A glutamate at the very end of the target sequence marked one edge of the binding site, a surface of strands and loops on the cupin domain protein from Treponema phagedenis. The binder was an antibody Fv. All structures and outcomes here were computed, not measured by experiment.

Target: MVITKSEMTTRVQNELKGGKGEVRIIDYFKNDLVPNCKLFSEMTIPAGGSIGEHTHLNETEVYVIRSGSAIVTDSGKDLPAAAGDIVVTGHNQSHSIRNAGDTPLIITAVIVTE

Starting binder: VH: QVQLQESGAEVMKPGASVKISCKATGYDSNDYYIEWMKQRPGGGLEYIGEINLSNGKPYYNEKFKGKATFTADTSSNTAYMQLSSLTSEDSAVYYCARDDDYGYYWGQGTTLTVSS VL: DIELTQSPATLSVTPGDSVSLSCRASQSARRSLHWYQQKSHEPPRLLIKYATQLDSGIPSRFSGSGSGTDFTLSINSVETEDFGMYFCGQSFGGLMTFGGGTKLEIK

Predicted structure:
Amino acid sequence: MVITKSEMTTRVQNELKGGKGEVRIIDYFKNDLVPNCKLFSEMTIPAGGSIGEHTHLNETEVYVIRSGSAIVTDSGKDLPAAAGDIVVTGHNQSHSIRNAGDTPLIITAVIVTE
Amino acid sequence: QVQLQESGAEVMKPGASVKISCKATGYDSNDYYIEWMKQRPGGGLEYIGEINLSNGKPYYNEKFKGKATFTADTSSNTAYMQLSSLTSEDSAVYYCARDDDYGYYWGQGTTLTVSS
Amino acid sequence: DIELTQSPATLSVTPGDSVSLSCRASQSARRSLHWYQQKSHEPPRLLIKYATQLDSGIPSRFSGSGSGTDFTLSINSVETEDFGMYFCGQSFGGLMTFGGGTKLEIK
């Protein structure tokens, strides 16, 4: 099966999880297509933007940094992340991510339940 | 729009068990969690736990382990909560709720009365 | 567990008054604090998420502020439909917890 770009849903979230700015989200498919995959999306975080700190319970979230540069806060500790890096957070842990540069920060986000 | 419909009010004797249902409609998917809350008369809300409708895996507040048991029927988007060994302390309104990217939705509540 | 303490327990006001409701956390909930309204014989309704964000369809007379351990819900010019119970709830700690509520009643 191939899902074309024109079939994907685009949405915008302001202050996502209590963050800053307007995060543009492209959902690659509806949630029922892949078992235990709650979210599989591209997210674009503008300069000065962020996704606020939030907790993952009984699930794991993975960010793949596709372009740009980020600062990830993982349980209170700031860590840089660059294109090609991945960020893994799960099982009662919290995280946030902010755009550390002047160009859009583009990530792929995946949430796996269990 | 997501709607959560709970089963009707129950009057039970101490020592019995009861099963409360929560049917979700308006979903595109059943990968979302259904949360369960307890509200005693005049009291605040207490989180009981949650269940993943896509795979049936529950998570319990430690206080409710052994009291509450969650199950799910993914084909009908229905979550169930069984309360066992009922006492007067279990008399409350029980809510199911769901958080997703578009909002936070509550069922209408199921009133449970446990009387001797 | 993060314990939430709401104050005051009851607030008696006249329509048109402006009010503030307090929620204090026993340890930091960051910005993962949410406000709910509950009218008699109804389920709770989400008003404010992540301390400051109005939920869709909520009137602009409601606002939230604070972070960490001290949070405030404000209602500018209370309307008759606003009377009822108000709860804060937090989702930062692994175990979701709620405050005991504040009753907003007509004076």

Binder residues carry H: for the heavy chain or L: for the light chain, and residues without a prefix belong to the target. Numbering is sequential along each chain. Each step was made on the best design so far, called the reference, and compared with it.

The first step, L:F92L in CDR-L3, was flagged for a predicted loss of affinity. The phenylalanine had rested against E53 and S94 while its backbone hydrogen-bonded to T55. Leucine kept the E53 and T55 contacts but no longer reached S94. A new bond from L:S32 to the E53 backbone apparently did not make up for the smaller side chain, and the starting design remained the reference.

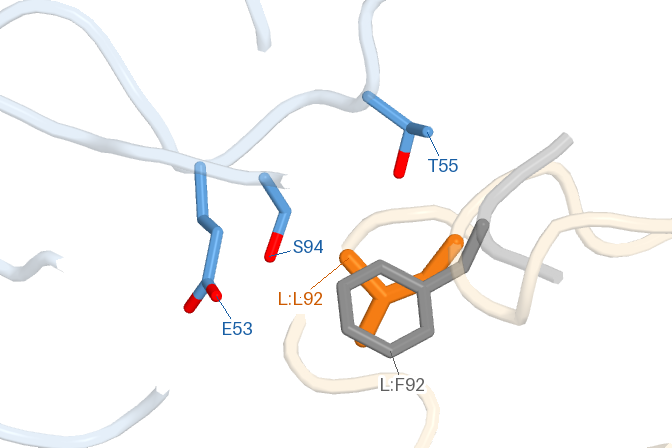
L:F92L beside E53, T55 and S94, with the old side chain gray, the new one orange and target residues blue. Throughout, dashed lines are the polar contacts of just the one model drawn; some don't hold up in repeat predictions, and the text doesn't count them.

L:R31E in CDR-L1 produced looser predicted binding than the reference. The arginine had hydrogen-bonded to the backbone of G18, and with glutamate the binder could not be placed reliably. A carboxylate cannot donate a hydrogen bond to a backbone carbonyl, which may explain the loss. Arginine stayed.

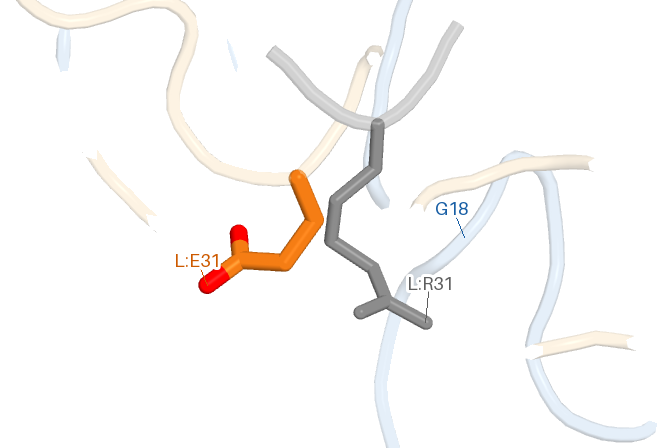
L:R31E next to target G18.

H:Y32S, H:E50D and H:Y102S were evaluated together, and this binder was predicted to bind far more weakly. The original residues, one in each heavy-chain CDR, had only grazed the target: H:Y32 at N31, H:E50 at L57 and N58, and H:Y102 at R11. Yet shortening them left no dependable pose. Perhaps they supported the shapes of the loops, but the failure of this discarded set could not be assigned to any one replacement.

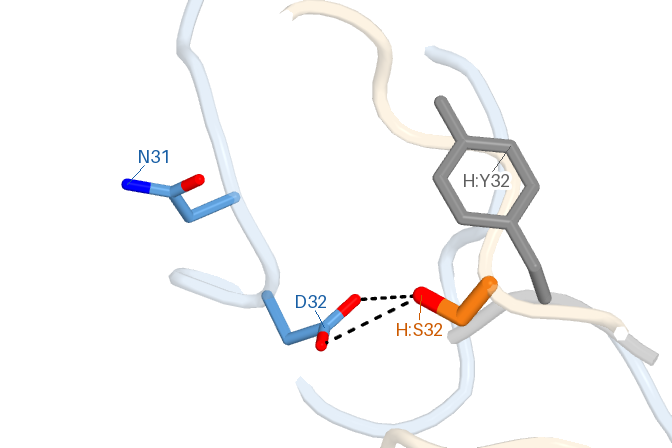
H:Y32S near target N31 and D32.

H:D31R in CDR-H1 was flagged for a predicted gain in affinity. Aspartate had simply leaned on K38. Arginine lay along K30, N31 and D32 and hydrogen-bonded to the backbones of N31, C37 and K38, while neighbouring H:Y32 settled against K38. A long side chain tipped with donors plausibly suited the exposed carbonyls of this stretch. The variant became the reference.

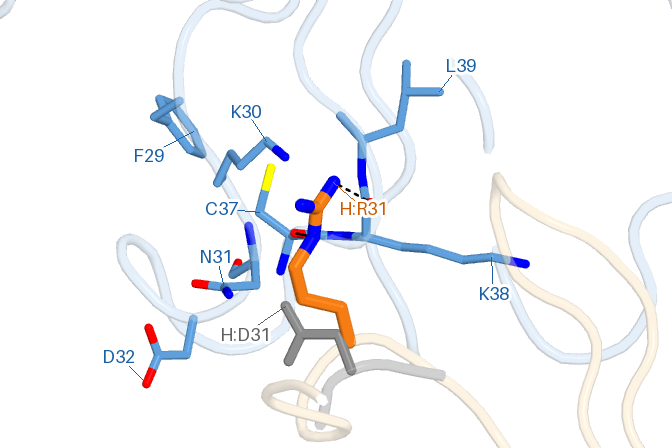
H:D31R among target K30, N31, D32, C37 and K38.

L:Y50H in CDR-L2 gave far looser modelled binding and was dropped. The tyrosine had lain against K17 and G18, whereas the histidine variant had no trustworthy placement. Glycine leaves the main chain open to a flat ring, and the smaller, more polar imidazole may have covered it poorly.

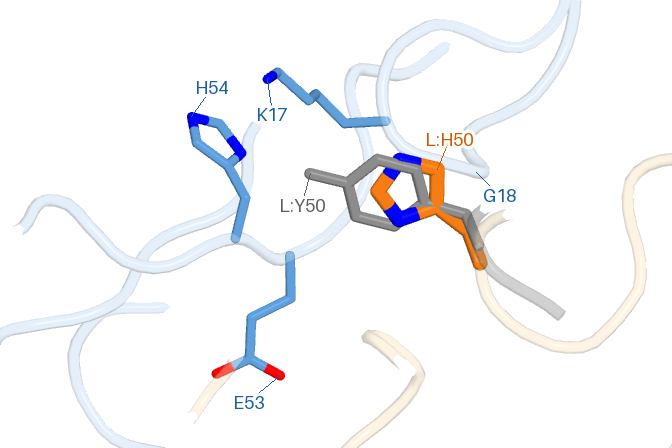
L:Y50H with target K17, G18, E53 and H54.

The next step evaluated H:N52D in CDR-H2, and predicted binding was far weaker. Asparagine had hydrogen-bonded to T113, and with aspartate no convincing complex emerged. These side chains are almost identical in shape, so the likely cause was chemical: a donor was removed, and a negative charge arrived near E114. Asparagine was retained.

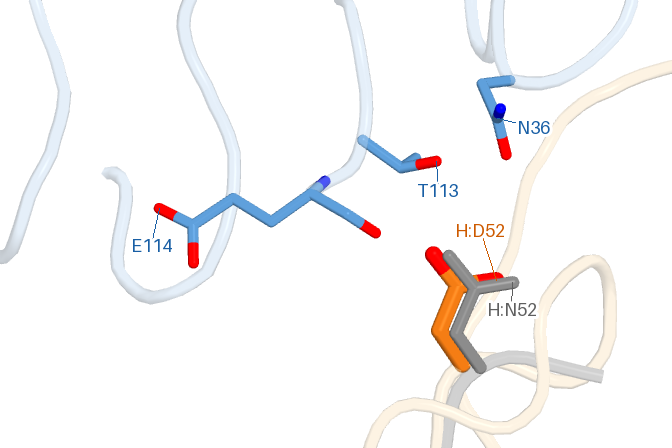
H:N52D near N36, T113 and E114, with the variant laid onto the earlier design's pose.

L:Y50P was flagged for a large predicted loss of affinity and set aside. The ring that had covered K17 and G18 was gone, and the binder's position again became uncertain. Proline also constrains the backbone, although the histidine result suggested that losing tyrosine was damaging enough by itself.

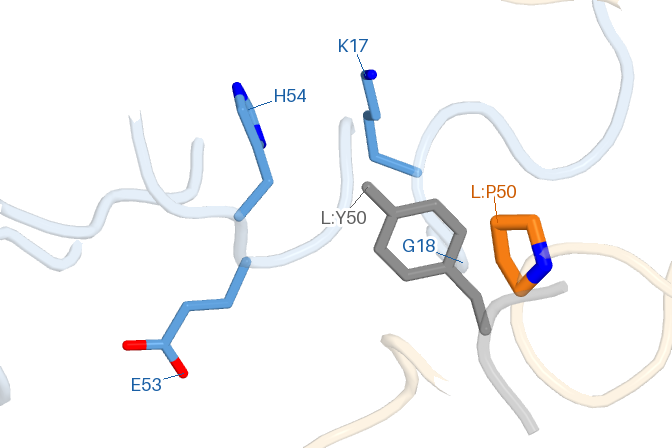
L:Y50P with target K17, G18, E53 and H54.

H:R31F produced predicted binding about equal to that of the reference. Phenylalanine made no lasting contact, giving up the arginine's packing and backbone bonds. Elsewhere, H:Y32 gained packing against C37 and H:Y33 a hydrogen bond to E59. These may have compensated, or part of the earlier gain may have come simply from removing aspartate. The reference kept arginine.

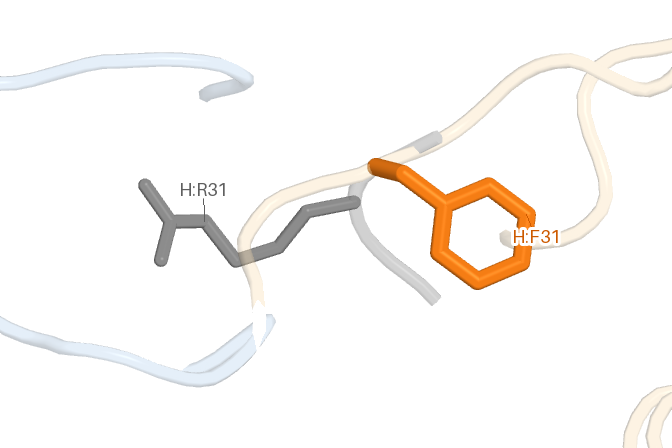
H:R31F with the old binder laid onto the new pose and no target residue close enough to draw.

On evaluation, H:N52S was expected to bind more weakly than the reference. Serine did not hold the bond to T113, probably because it was too short. H:Y102 gained a hydrogen bond to D27, but L:Q53 lost its bond to the E15 backbone. The replacement was not kept.

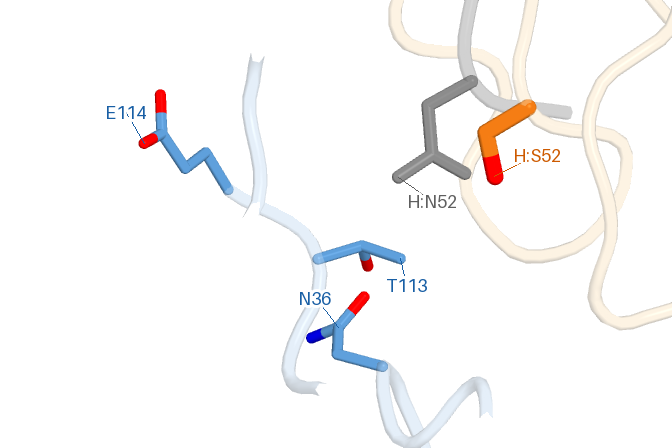
H:N52S near target N36, T113 and E114.

H:D101Y in CDR-H3 was flagged for a predicted affinity gain. Aspartate had formed a salt bridge with R11. Tyrosine instead nestled among L16, K17, L39, M43 and I111, bonding to K17 through its backbone and to E61 through its hydroxyl. Adjacent H:Y102 gained packing against Q13, L16 and I25, while L:F92 lost touch with E53. Burying a ring in this largely hydrophobic patch appeared to be worth more than the charge pair. This design became the reference.

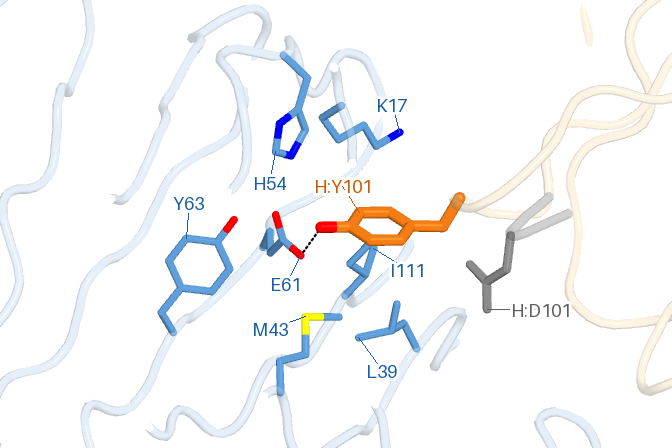
H:D101Y among K17, L39, M43, E61 and I111, with the old binder laid onto the new pose.

L:Q53Y in CDR-L2 left modelled binding essentially unchanged. Glutamine had packed against E15 and hydrogen-bonded to it and to the G18 backbone. Tyrosine lay against E15 and G18 and bonded to the backbones of G18 and G19, and the H:D28 backbone gained a bond to N31. One workable set of contacts seemed to have been traded for another, and glutamine stayed.

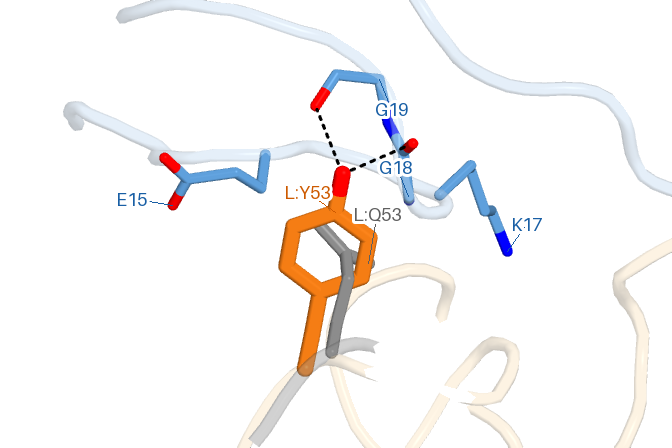
L:Q53Y beside target E15, K17, G18 and G19.

L:Y50R was evaluated next and was predicted to bind far more weakly. In place of the tyrosine's fit against K17 and G18, there was no reliable pose. A positive charge near K17 may have contributed, but the simplest reading of histidine, proline and arginine together was that this loop favored the broad, neutral ring. Tyrosine remained.

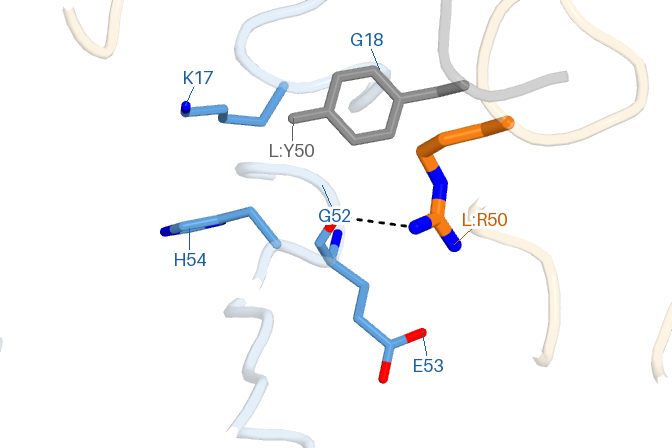
L:Y50R with target K17, G18, G52, E53 and H54.

The combination of H:Y33I, H:Y101E and L:Y50H was flagged for a large predicted loss and was not carried forward. It removed tyrosines from N58 and T113, from the hydrophobic patch, and from K17 and G18, respectively, and the complex could not be modelled with confidence. Glutamate would be costly to bury among nonpolar residues. However, L:Y50H had already been very harmful alone, so the step said little about the other replacements.

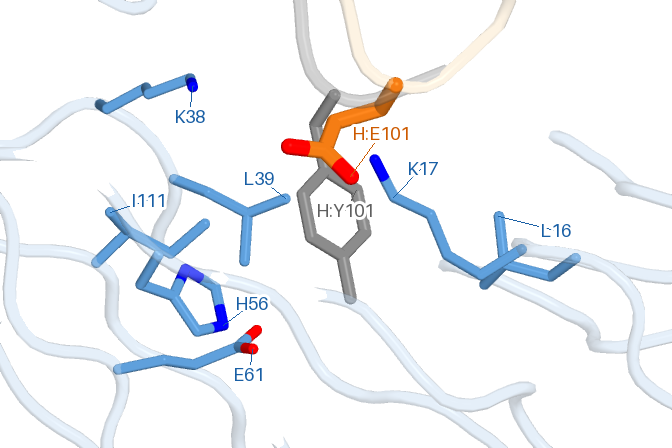
H:Y101E among target L16, K17, L39, E61 and I111.

H:D28G, H:N30T and L:F92L together produced tighter predicted binding, and all entered the reference. In CDR-H1, glycine gave up the aspartate's packing and backbone bond at N31, while threonine turned simple packing on D32 into side-chain and backbone hydrogen bonds. L:L92 preserved the backbone bond to T55. In addition, H:R31 reached C37, H:Y33 bonded to the E114 backbone and H:N52 bonded to N36, although H:Y101 lost its bond to E61.

No single replacement could be credited. L:F92L had been unfavorable alone, but the phenylalanine had since lost its packing, so exchanging it may now have cost less.

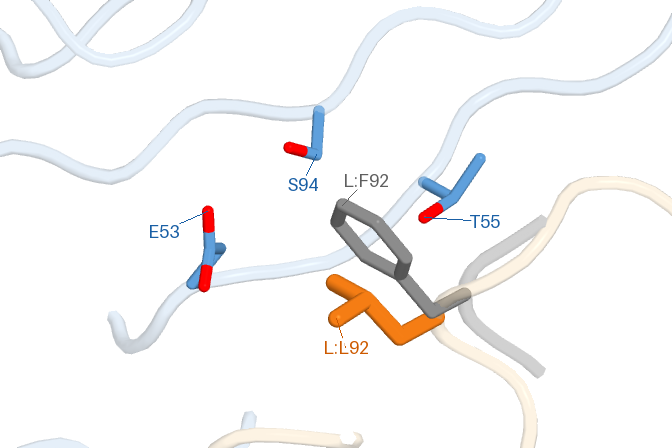
L:F92L beside target E53, T55 and S94.

Evaluation of H:Y59Q in CDR-H2 gave a binder expected to bind far more weakly. Tyrosine had rested on N58 and hydrogen-bonded to E114. Glutamine touched and bonded to N58 but missed E114. The H:T30 backbone bond to D32, the H:R31 contact with C37 and the H:N52 bond to N36 also disappeared. The tyrosine, which was kept, probably helped to seat the heavy chain as a whole.

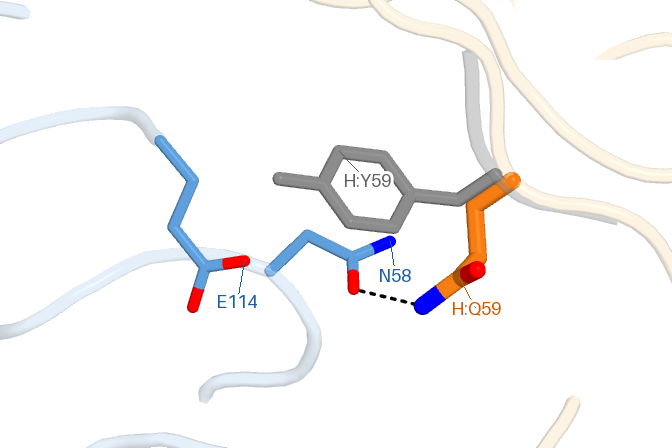
H:Y59Q with target N58 and E114.

H:N52Y was flagged for a large predicted drop in affinity. By now the asparagine was hydrogen-bonding to N36, T113 and the E114 backbone, whereas tyrosine only pressed against K38 and T113. CDR-H1 shifted its contacts too: H:S29 and H:R31 engaged D32 and H:Y33 moved from N58 to K38, while H:R31 left C37 and H:Y32 left K38. The ring seemed too bulky for this polar niche, and asparagine stayed.

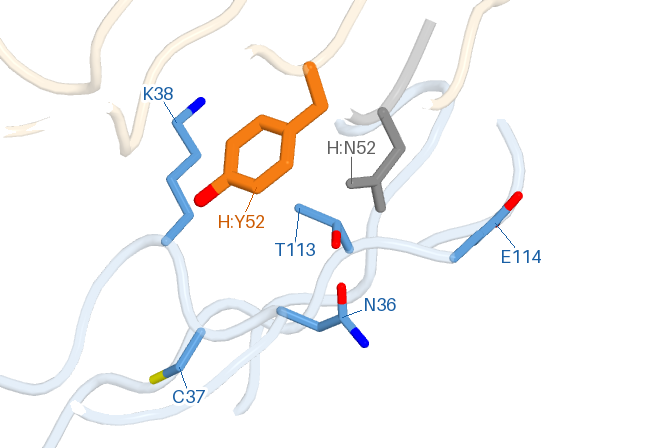
H:N52Y among target N36, C37, K38, T113 and E114.

H:R31H produced looser computed binding and was passed over. Arginine had been lying against C37 and K38, but histidine merely brushed N31, and the bonds from H:T30 to D32 and from H:N52 to N36 were lost. Phenylalanine had shed contacts here without penalty in an earlier reference, so the difference may have lain in these neighbouring bonds, which formed later.

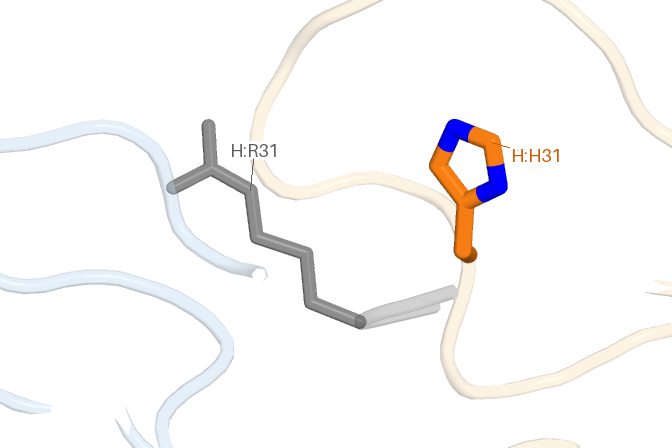
H:R31H with the old binder laid onto the new pose and no target residue near enough to show.

H:Y33A in CDR-H1 was evaluated, and predicted binding was far weaker than for the reference. Tyrosine had packed against N58 and T113 and bonded to the backbones of N58 and E114. Alanine held none of these. H:N52 also lost N36 and E114, and H:T30 its backbone bond to D32, suggesting that the ring steadied its neighbours. The return of the bond from H:Y101 to E61 did not rescue the variant, and it was discarded.

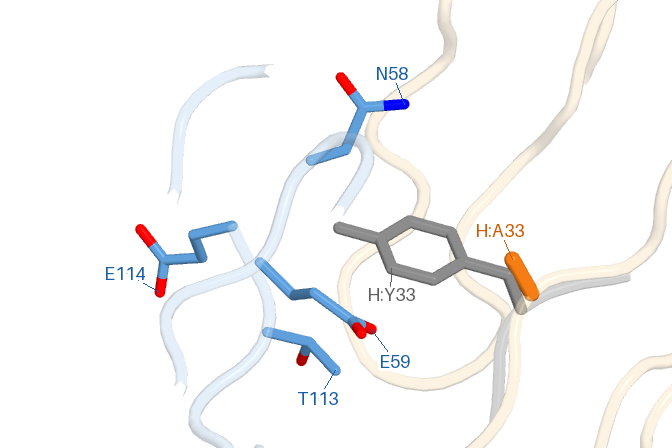
H:Y33A near target N58, E59, T113 and E114.

The best design overall carried H:D28G, H:N30T, H:D31R, H:D101Y and L:F92L. It was predicted to bind far better than the starting binder, and its interface was modelled with confidence.

Final binder: VH: QVQLQESGAEVMKPGASVKISCKATGYGSTRYYIEWMKQRPGGGLEYIGEINLSNGKPYYNEKFKGKATFTADTSSNTAYMQLSSLTSEDSAVYYCARDDYYGYYWGQGTTLTVSS VL: DIELTQSPATLSVTPGDSVSLSCRASQSARRSLHWYQQKSHEPPRLLIKYATQLDSGIPSRFSGSGSGTDFTLSINSVETEDFGMYFCGQSLGGLMTFGGGTKLEIK

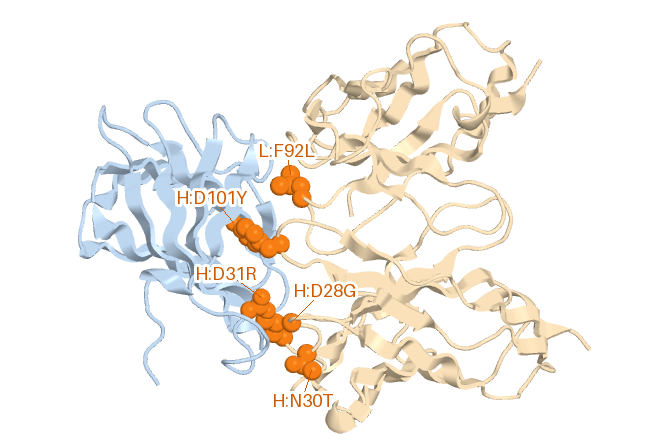
The whole final complex, with the target pale blue, the binder pale orange and side chains that differ from the start as orange spheres.

Taken together, the predictions favored a binder that met this target with well-placed tyrosines. H:Y101 and H:Y102 covered the hydrophobic patch around L16, I25, L39, M43 and I111, where packing seemed to matter more than a salt bridge to R11 or a bond to E61. H:Y33 and H:Y59 spanned N58 and the end of the target chain, and L:Y50 lay over K17 and G18.

Among the polar contacts, the predictions favored a compact, neutral amide at H:N52, facing N36, T113 and E114. At heavy-chain position 31, arginine was preferred to aspartate or histidine, though phenylalanine had matched it earlier. H:G28, H:T30 and L:L92 were supported only as a group, and light-chain position 53 accepted glutamine or tyrosine. The replacements to avoid were those that removed the tyrosine at H:Y33, H:Y59 or L:Y50, made H:N52 acidic, shorter or bulkier, reversed the charge of L:R31, or shortened H:Y32, H:E50 and H:Y102 together.